# Nanobody substitutions against a Nevskia epoxide hydrolase family protein

A lysine, one residue from the end of the modelled chain, was the most distinctive feature of the site: a charged side chain beside a largely hydrophobic patch. The target was a limonene-1,2-epoxide hydrolase family protein from Nevskia, possibly a single domain of it, and the binder was a nanobody. All structures and binding outcomes described here were computed, and none was tested experimentally.

Target sequence: MTAQQTVEAFIANWPKADRFYPCVREYFTADCLYENIGVSKTTGPEEAIAWFTMMSTQLPFVSIDVDMLAIAAVGDTVLTERIDYLKDKDGNTLLTIPLMGIFKLRDGKICEWRDYFDTTPFKG

Starting nanobody: DVQLQESGGGLVQAGGSLRLSCAASGSLSDYFTVGWWRQAPGKEREFVARILYGGDTELADSVKGRFTISIDSAENTLALQMNRLKPEDTAVYYCFARFLEAYWGQGTQVTVSS

Folding the sequences together gives this model.
């Protein structure tokens, strides 16, 4: 699979509640750097899942719907323009995040993921 | 919803130190950011220091090298160590915690005399 196809396959799991945490383990390298710029940084799949679990305690999302507005690849780097919709168990949208995201791949897995978005609602 | 209560404010001479503490009714680790803002008389509230999820810290340029922010996980308290205080540091200091909404303490007065 190309780098772009791998990222598309990863994100295709997000709308499925039983696939969201498993796909993080499946697609991440053990040392994957996951960053919400200015908000959080994690290393590896278990820290990323802990971050999502923390979020779910106050914002009980179970899945993420994605509008992929643009996607492009340069070698093993994939650039995405997305709107992410965090959904609860009843399908209600809890949060809408327009963002730009960058993914870097190594050996067919994601080793770096950085999302850039308006952080004003997340910072004091 | 978290409730926040500041303590440790007071009157101190220029060059002195104070340690502010903020007690929280819920786990501070459940927030995107926790930190301190301050408001001097007649001025808008201004950023002092914050801790991001995962432990990285940010300080305002005006307090870098003089102030240190920390969390005591065992006591579930946020602290601000303020050294080499200046009259310009005189303000009401507010503790905050933010997920999507911000929660604020009532404030504690710090007065630095020249």

Numbering runs sequentially along each chain and follows no antibody scheme. Initially, the binder's Phe32, Phe99 and Leu100 covered hydrophobic target residues including Met55, Leu59 and Phe122, while its Glu58 formed a salt bridge with target Lys123. Every substitution was made in the binder, and each variant was built on and compared with the incumbent, the best design up to that point.

## A102K

Ala102 in CDR3 had no stable contact with the target. Following A102K, the target was predicted to be bound less well than by the starting design. No reliable pose emerged, and the original contacts offered no explanation.

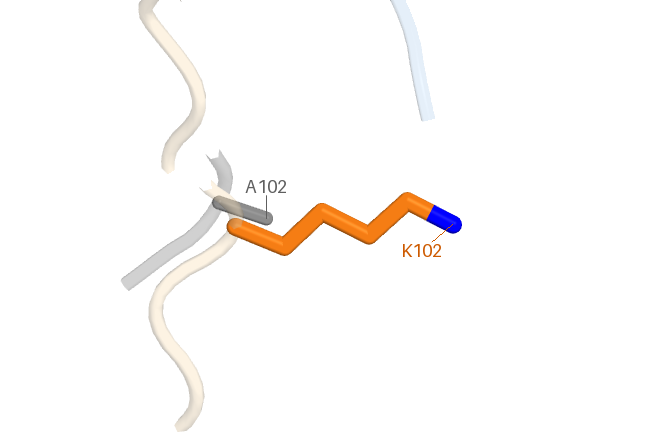
A102K, with no target residue near enough to draw; close-ups show old side chains in gray, new ones in orange and target residues in blue. In every panel, a dashed line is a polar contact in that particular model; the description keeps to bonds found in a majority of the models.

## Y31F + A102K

The same lysine was paired with removal of the hydroxyl from CDR1 Tyr31, which lay against target Gln58. This variant's predicted engagement with the target faded. The pose was again uncertain, so Phe31 had not rescued the lysine variant.

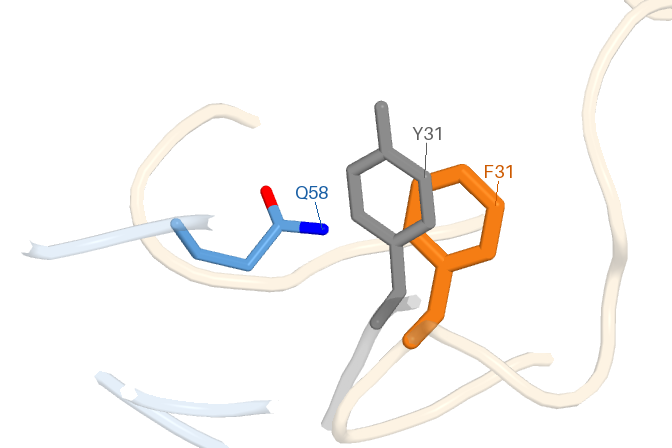
Y31F beside target Gln58.

## Y31F + Y53M + A102K

Both substitutions were repeated with a methionine replacing CDR2 Tyr53, which had contacted target Ser40, Trp51 and Met54. For predicted binding, the combination was beneficial, and it became the incumbent.

The pose shifted. Met53 met target Val39, Phe31 stayed on target Gln58, and Lys102 grazed target Gly124. The binder's Phe32 left target Trp51, Met54 and Met55 and gained Thr119, while its Leu52 reached target Lys123. Only Y53M separated this variant from the previous one, suggesting that the slimmer, flexible side chain helped the nanobody settle differently in this background.

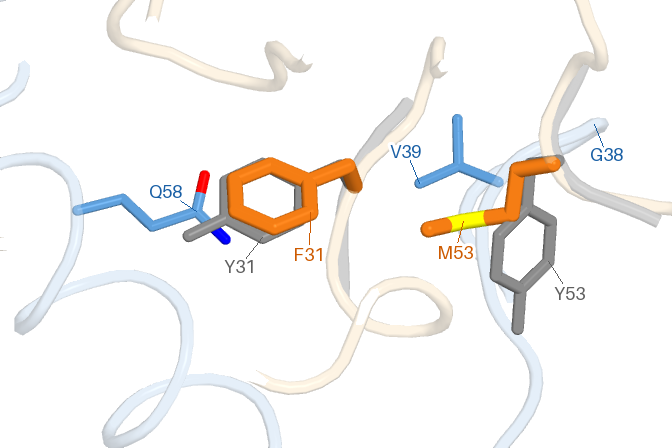
Y53M and Y31F near target Gly38, Val39 and Gln58, with the old binder laid onto the new pose.

## F31Y + T33A + R50K

Phe31 touched target Gln58. Thr33 in CDR1 hydrogen-bonded to the backbone of target Phe122 and Lys123, and Arg50 in CDR2 to that of Lys123. Probably, these substitutions left the binder holding the target far less tightly, as the prediction gave no dependable pose. Alanine lacks threonine's hydroxyl and lysine has fewer hydrogen-bond donors than arginine, so the backbone bonds may have suffered.

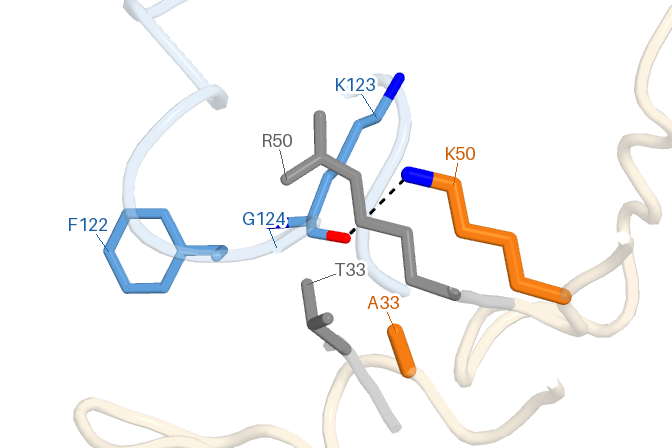
T33A and R50K beside target Phe122, Lys123 and Gly124.

## M53Y + E101R

Met53 rested on target Val39, and CDR3 Glu101 on target Gln58 and Leu59. Following M53Y + E101R, the target was predicted to be bound about as well as by the incumbent, which was retained. Tyr53 spread across target Gly38, Val39 and Ser40, while Arg101 kept only Gln58. The binder's Asp30 and Phe31 lost their contacts with that glutamine. Gains and losses may have cancelled, and methionine was evidently not the only workable residue at position 53.

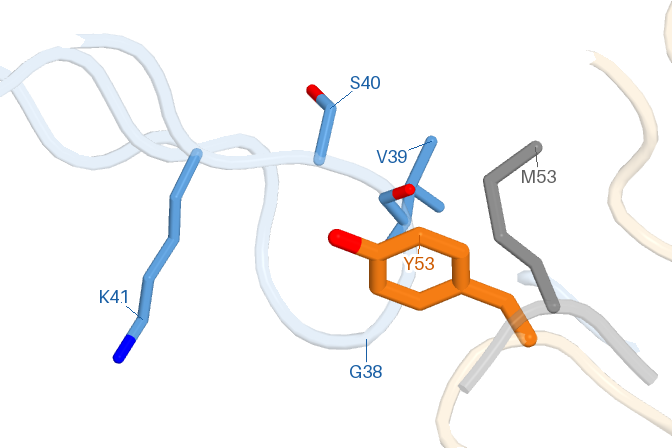
M53Y beside target Gly38, Val39, Ser40 and Lys41.

## R98L + F99I + L100E

In CDR3, Arg98 hydrogen-bonded to the backbone of target Pro121 and Gly124. Phe99 contacted target Val39, Trp51, Met55 and Phe122, and Leu100 met target Met55, Leu59 and Phe122. The variant's predicted engagement faded sharply, with no credible pose. Removing hydrogen-bond donors, losing an aromatic ring and placing a charge on a hydrophobic surface could each have contributed.

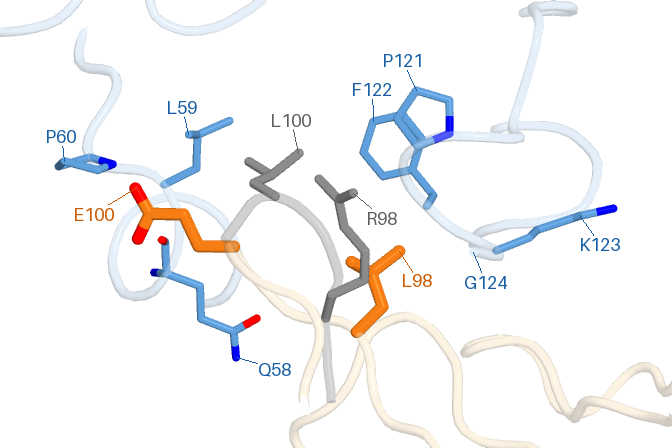
L100E and R98L near target Leu59, Pro121, Phe122 and Gly124.

## D30V

Asp30 in CDR1 lay on target Met54 and made a backbone hydrogen bond to target Gln58. For modelled binding, D30V was beneficial, and the variant became the incumbent.

Val30 packed against both residues without the hydrogen bond. The binder's Met53 gained target Met55, its Phe99 traded target Val39 for Leu59, and its Leu100 lost target Met55. Lys102 formed a hydrogen bond to the backbone of target Gly124. A nonpolar side chain probably suited this methionine-bearing helix better than a carboxylate, which is costly to strip of water.

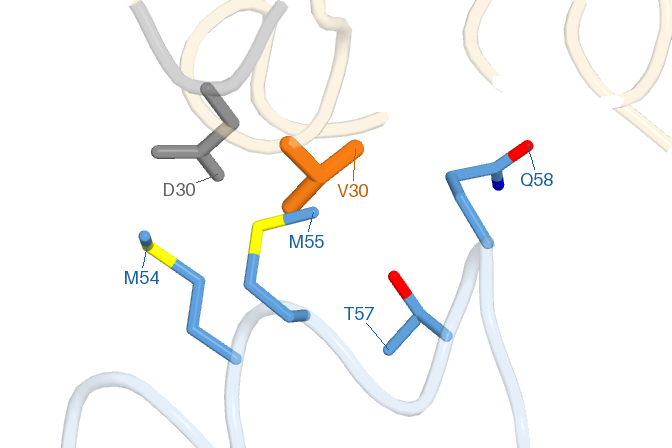
D30V against target Met54, Met55, Thr57 and Gln58.

## G54L + G55D

In CDR2, Gly54 shared a backbone-to-backbone hydrogen bond with target Val39, while Gly55 made no lasting contact. Probably, G54L + G55D left the binder gripping the target more tightly, and on that prediction it became the incumbent.

Leu54 covered target Gly38 and Val39, whereas Asp55 found no stable partner. The binder's Val30, Phe99 and Leu100 gained target Met55, Val39 and Leu95, respectively, and Lys102 lost its hydrogen bond. Leucine's added packing was a plausible cause, although neither substitution was tested alone.

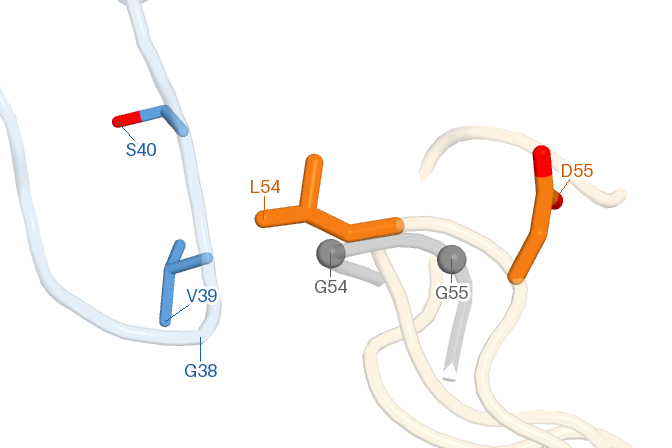
G54L and G55D near target Gly38, Val39 and Ser40.

## R98K + F99S

Arg98 still bonded to the target's terminal backbone, and Phe99 now touched target Val39, Met55, Leu59 and Phe122. Following R98K + F99S, the target was predicted to be bound far less well. No pose could be trusted. Preserving the positive charge was not enough when paired with a serine, which would leave much of the hydrophobic patch uncovered.

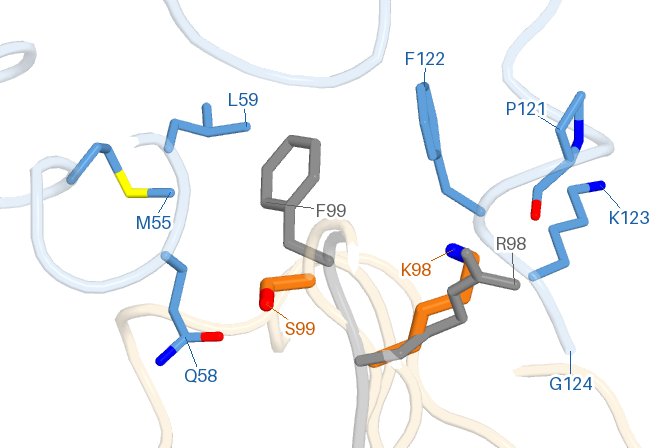
R98K and F99S, laid onto the earlier pose, near target Met55, Leu59, Pro121, Phe122 and Gly124.

## V30A + T33Y + F99W

Val30 contacted target Met55 and Gln58, Thr33 bonded to the backbone of target Phe122, and Phe99 occupied the hydrophobic patch. Predicted engagement fell steeply, and the pose was unresolved. Alanine offered less surface, while the two larger rings may have crowded the interface.

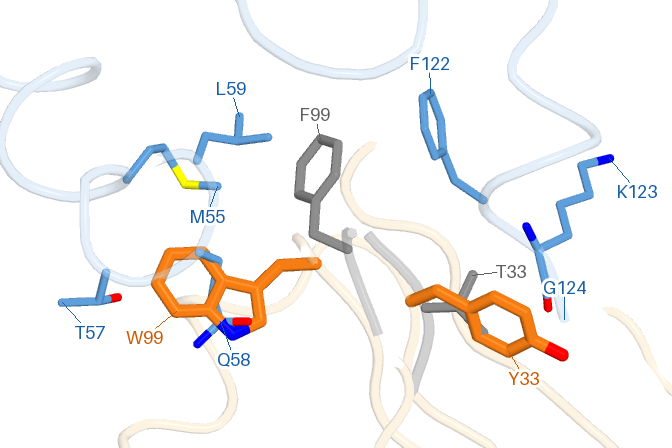
F99W and T33Y, laid onto the earlier pose, near target Met55, Leu59, Phe122 and Lys123.

## V30D

Aspartate was restored in place of Val30, the neighbour of target Met55 and Gln58. For predicted binding, V30D was very harmful.

Asp30 recovered its contact with target Met54 and its backbone hydrogen bond to Gln58. Despite some gains elsewhere, the binder's Met53, Leu54 and Phe99 lost target Met55, Val39 and Leu59, respectively. Valine had now been favored in both directions, apparently because it supported packing well beyond its own position.

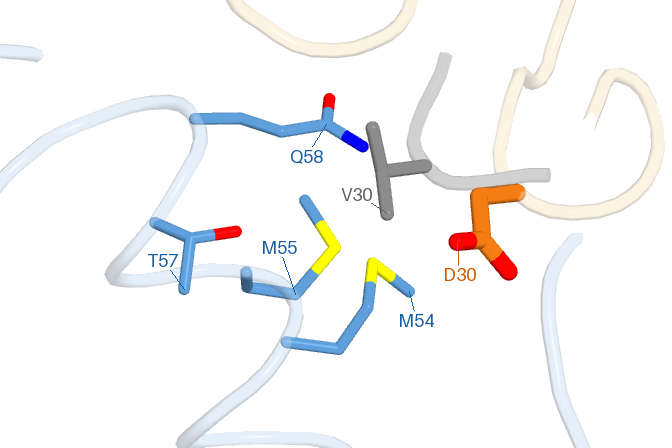
V30D against target Met54, Met55, Thr57 and Gln58.

## E58N + F99Y + L100P

The binder's Glu58 in CDR2 paired with target Lys123, Phe99 sat on the hydrophobic patch, and Leu100 touched target Leu59 and Leu95. Probably, the three substitutions left binding far weaker, since the prediction found no convincing pose. Asparagine cannot form the salt bridge, tyrosine adds a polar hydroxyl and proline constrains the loop, but their effects could not be separated.

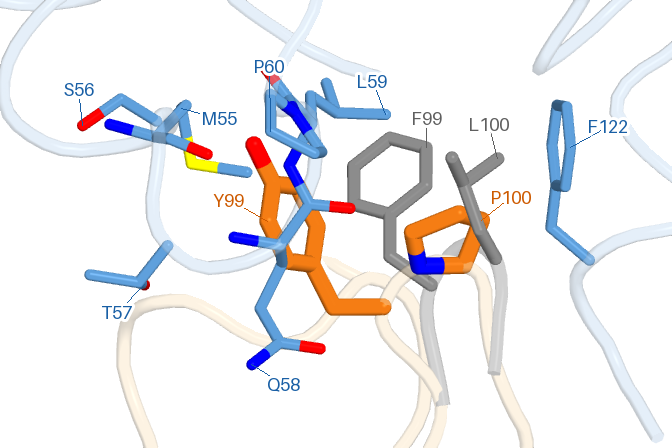
F99Y and L100P, laid onto the earlier pose, near target Met55, Gln58, Leu59 and Phe122.

## Y103L

Tyr103, at the end of CDR3, only brushed target Gln58. Following Y103L, the target was predicted to be bound much less well.

Leu103 made no stable contact. The binder's Val30 slipped from target Met55 to Met54, Arg98 lost its packing on target Gly124, and Phe99 lost target Leu59. So marginal a contact could hardly explain the decline, and the tyrosine may instead have supported the shape of the loop.

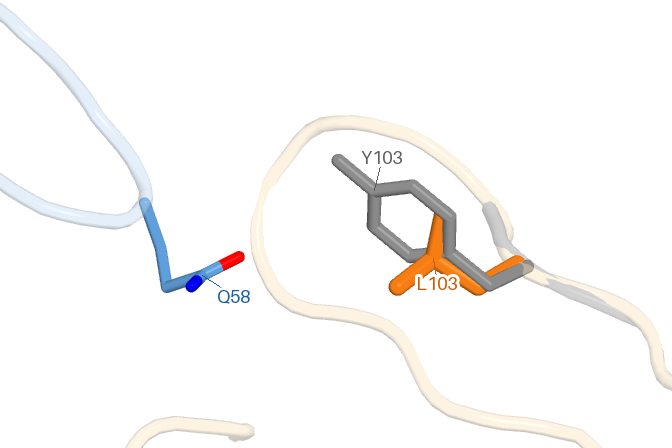
Y103L near target Gln58.

## F31P + L52A

Phe31 rested against target Gln58, and CDR2 Leu52 against target Lys123. The variant's modelled engagement faded greatly, leaving no reliable pose. Proline may have distorted CDR1, and alanine was probably too short to reach the lysine.

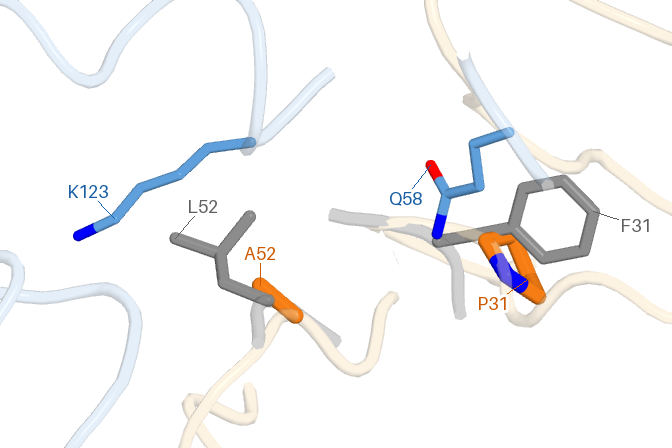
F31P and L52A beside target Gln58 and Lys123.

## F32W + L52A + L54I

Phe32 in CDR1 contacted target Val39, Thr119 and Phe122, Leu52 met target Lys123, and Leu54 covered target Gly38 and Val39. For predicted binding, the set was severely harmful, and the pose was indeterminate. All three positions stayed hydrophobic, suggesting that size and branching mattered too.

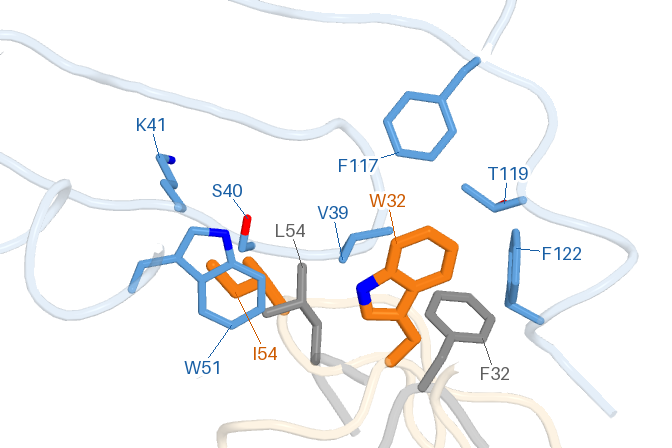
F32W and L54I near target Val39, Trp51, Thr119 and Phe122.

## F32H + T33D + R98A

Phe32, Thr33 and Arg98 all touched target Phe122, and the latter two hydrogen-bonded to the target's terminal backbone. Probably, this combination left the binder attached far more loosely, with no dependable pose predicted. Histidine is more polar than phenylalanine, and neither aspartate nor alanine has a side chain suited to donating a hydrogen bond.

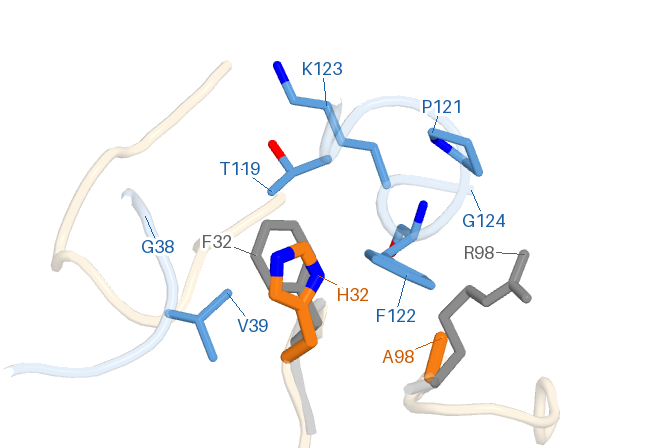
F32H and R98A, laid onto the earlier pose, near target Val39, Thr119, Pro121, Phe122 and Gly124.

## L54Y

Leu54 lay over target Gly38 and Val39. Following L54Y, the target was predicted to be bound far less well, and no credible pose remained. This single substitution suggested that a long, rigid ring fitted poorly where leucine had been accommodated.

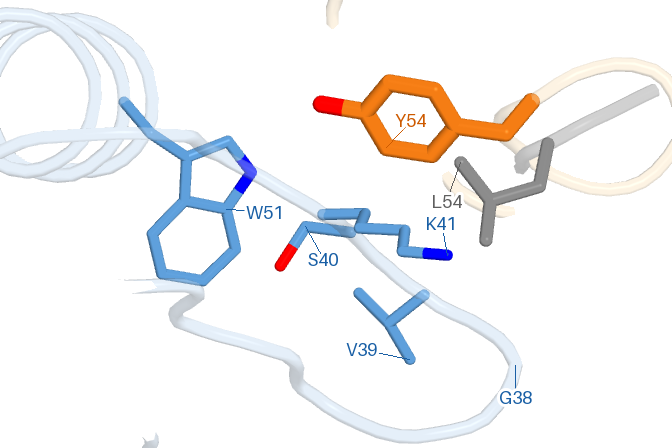
L54Y near target Gly38, Val39, Ser40, Lys41 and Trp51.

## F31T + F32H

Phe31 flanked target Gln58, while Phe32 met target Val39, Thr119 and Phe122. Predicted engagement dropped heavily, with no settled pose. Two smaller, more polar residues probably deprived CDR1 of much of its hydrophobic packing.

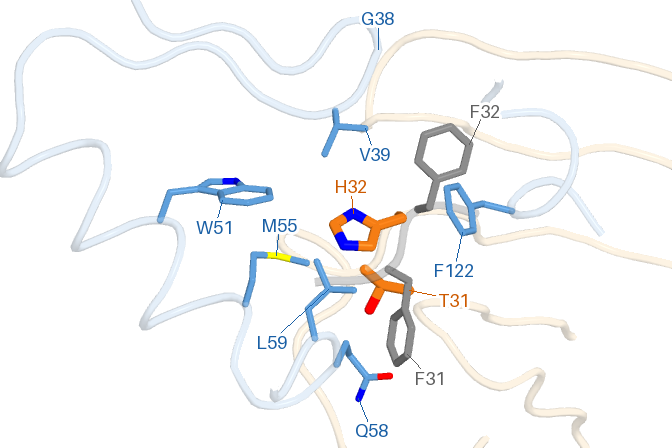
F31T and F32H, laid onto the earlier pose, near target Val39, Gln58 and Phe122.

## V30D + F31Y + L54G

Three starting residues were restored, replacing Val30 on target Met55 and Gln58, Phe31 on target Gln58, and Leu54 on target Gly38 and Val39. For computed binding, the reversion was very harmful.

Asp30 returned to target Met54 and its backbone bond with Gln58, Tyr31 kept target Gln58, and Gly54 made no stable contact. The binder's Met53 and Phe99 again lost target Met55 and Leu59. Because V30D alone had done similar damage, the other reversions could not be judged.

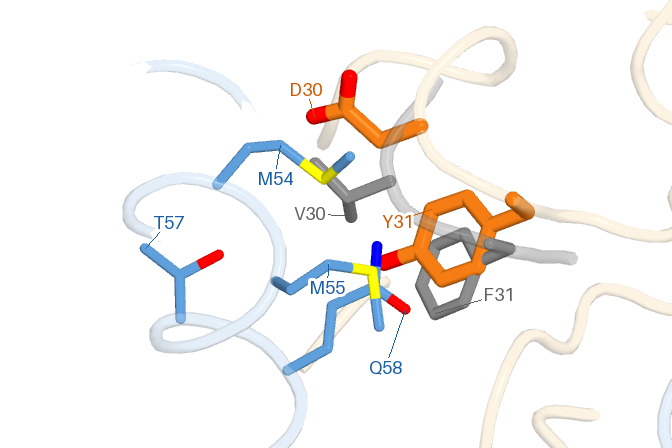
V30D and F31Y near target Met54, Met55, Thr57 and Gln58.

## The final design

The best design was the incumbent established by G54L + G55D, carrying D30V + Y31F + Y53M + G54L + G55D + A102K. It was predicted to bind far better than the starting nanobody, with a confidently modelled interface.

Final nanobody: DVQLQESGGGLVQAGGSLRLSCAASGSLSVFFTVGWWRQAPGKEREFVARILMLDDTELADSVKGRFTISIDSAENTLALQMNRLKPEDTAVYYCFARFLEKYWGQGTQVTVSS

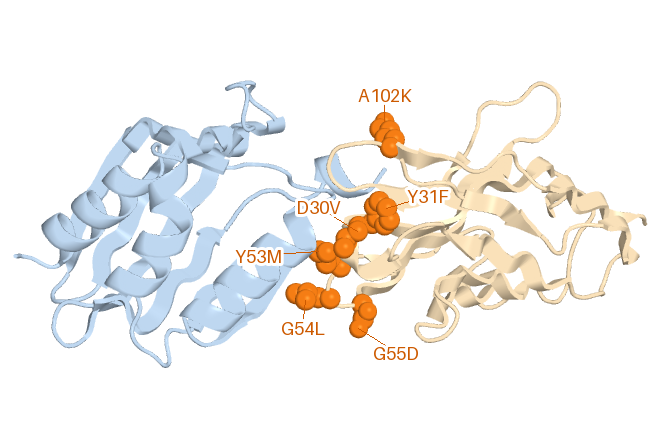
The final complex, with the target in pale blue, the binder in pale orange and side chains differing from the start as orange spheres.

## What the predictions favored

The predictions favored well-fitted hydrophobic side chains across target Val39, Met55, Leu59, Leu95 and Phe122. Phe32 and Phe99 formed the binder's core, bordered by Val30, Phe31, Met53, Leu54 and Leu100. The clearest preferences were valine over aspartate at position 30, leucine over tyrosine at 54, and tyrosine over leucine at 103, despite its minimal contact. Position 53 appeared more tolerant.

At the target's Pro121 to Gly124 tail, the favored design used Thr33, Arg50 and Arg98 to hydrogen-bond to the backbone. Its Glu58 supplied a negative charge for target Lys123, Leu52 packed beside that lysine, and Trp37 and Phe96 lay against target Gly124. Thr33, Arg50, Leu52, Glu58, Arg98 and the core residues were altered only in combinations, so their individual importance remained an inference.

The predictions argued against charged or polar groups on the hydrophobic patch, larger rings at binder positions 32, 33, 54 and 99, proline at 31 or 100, and loss of the hydrogen-bond donors facing the tail.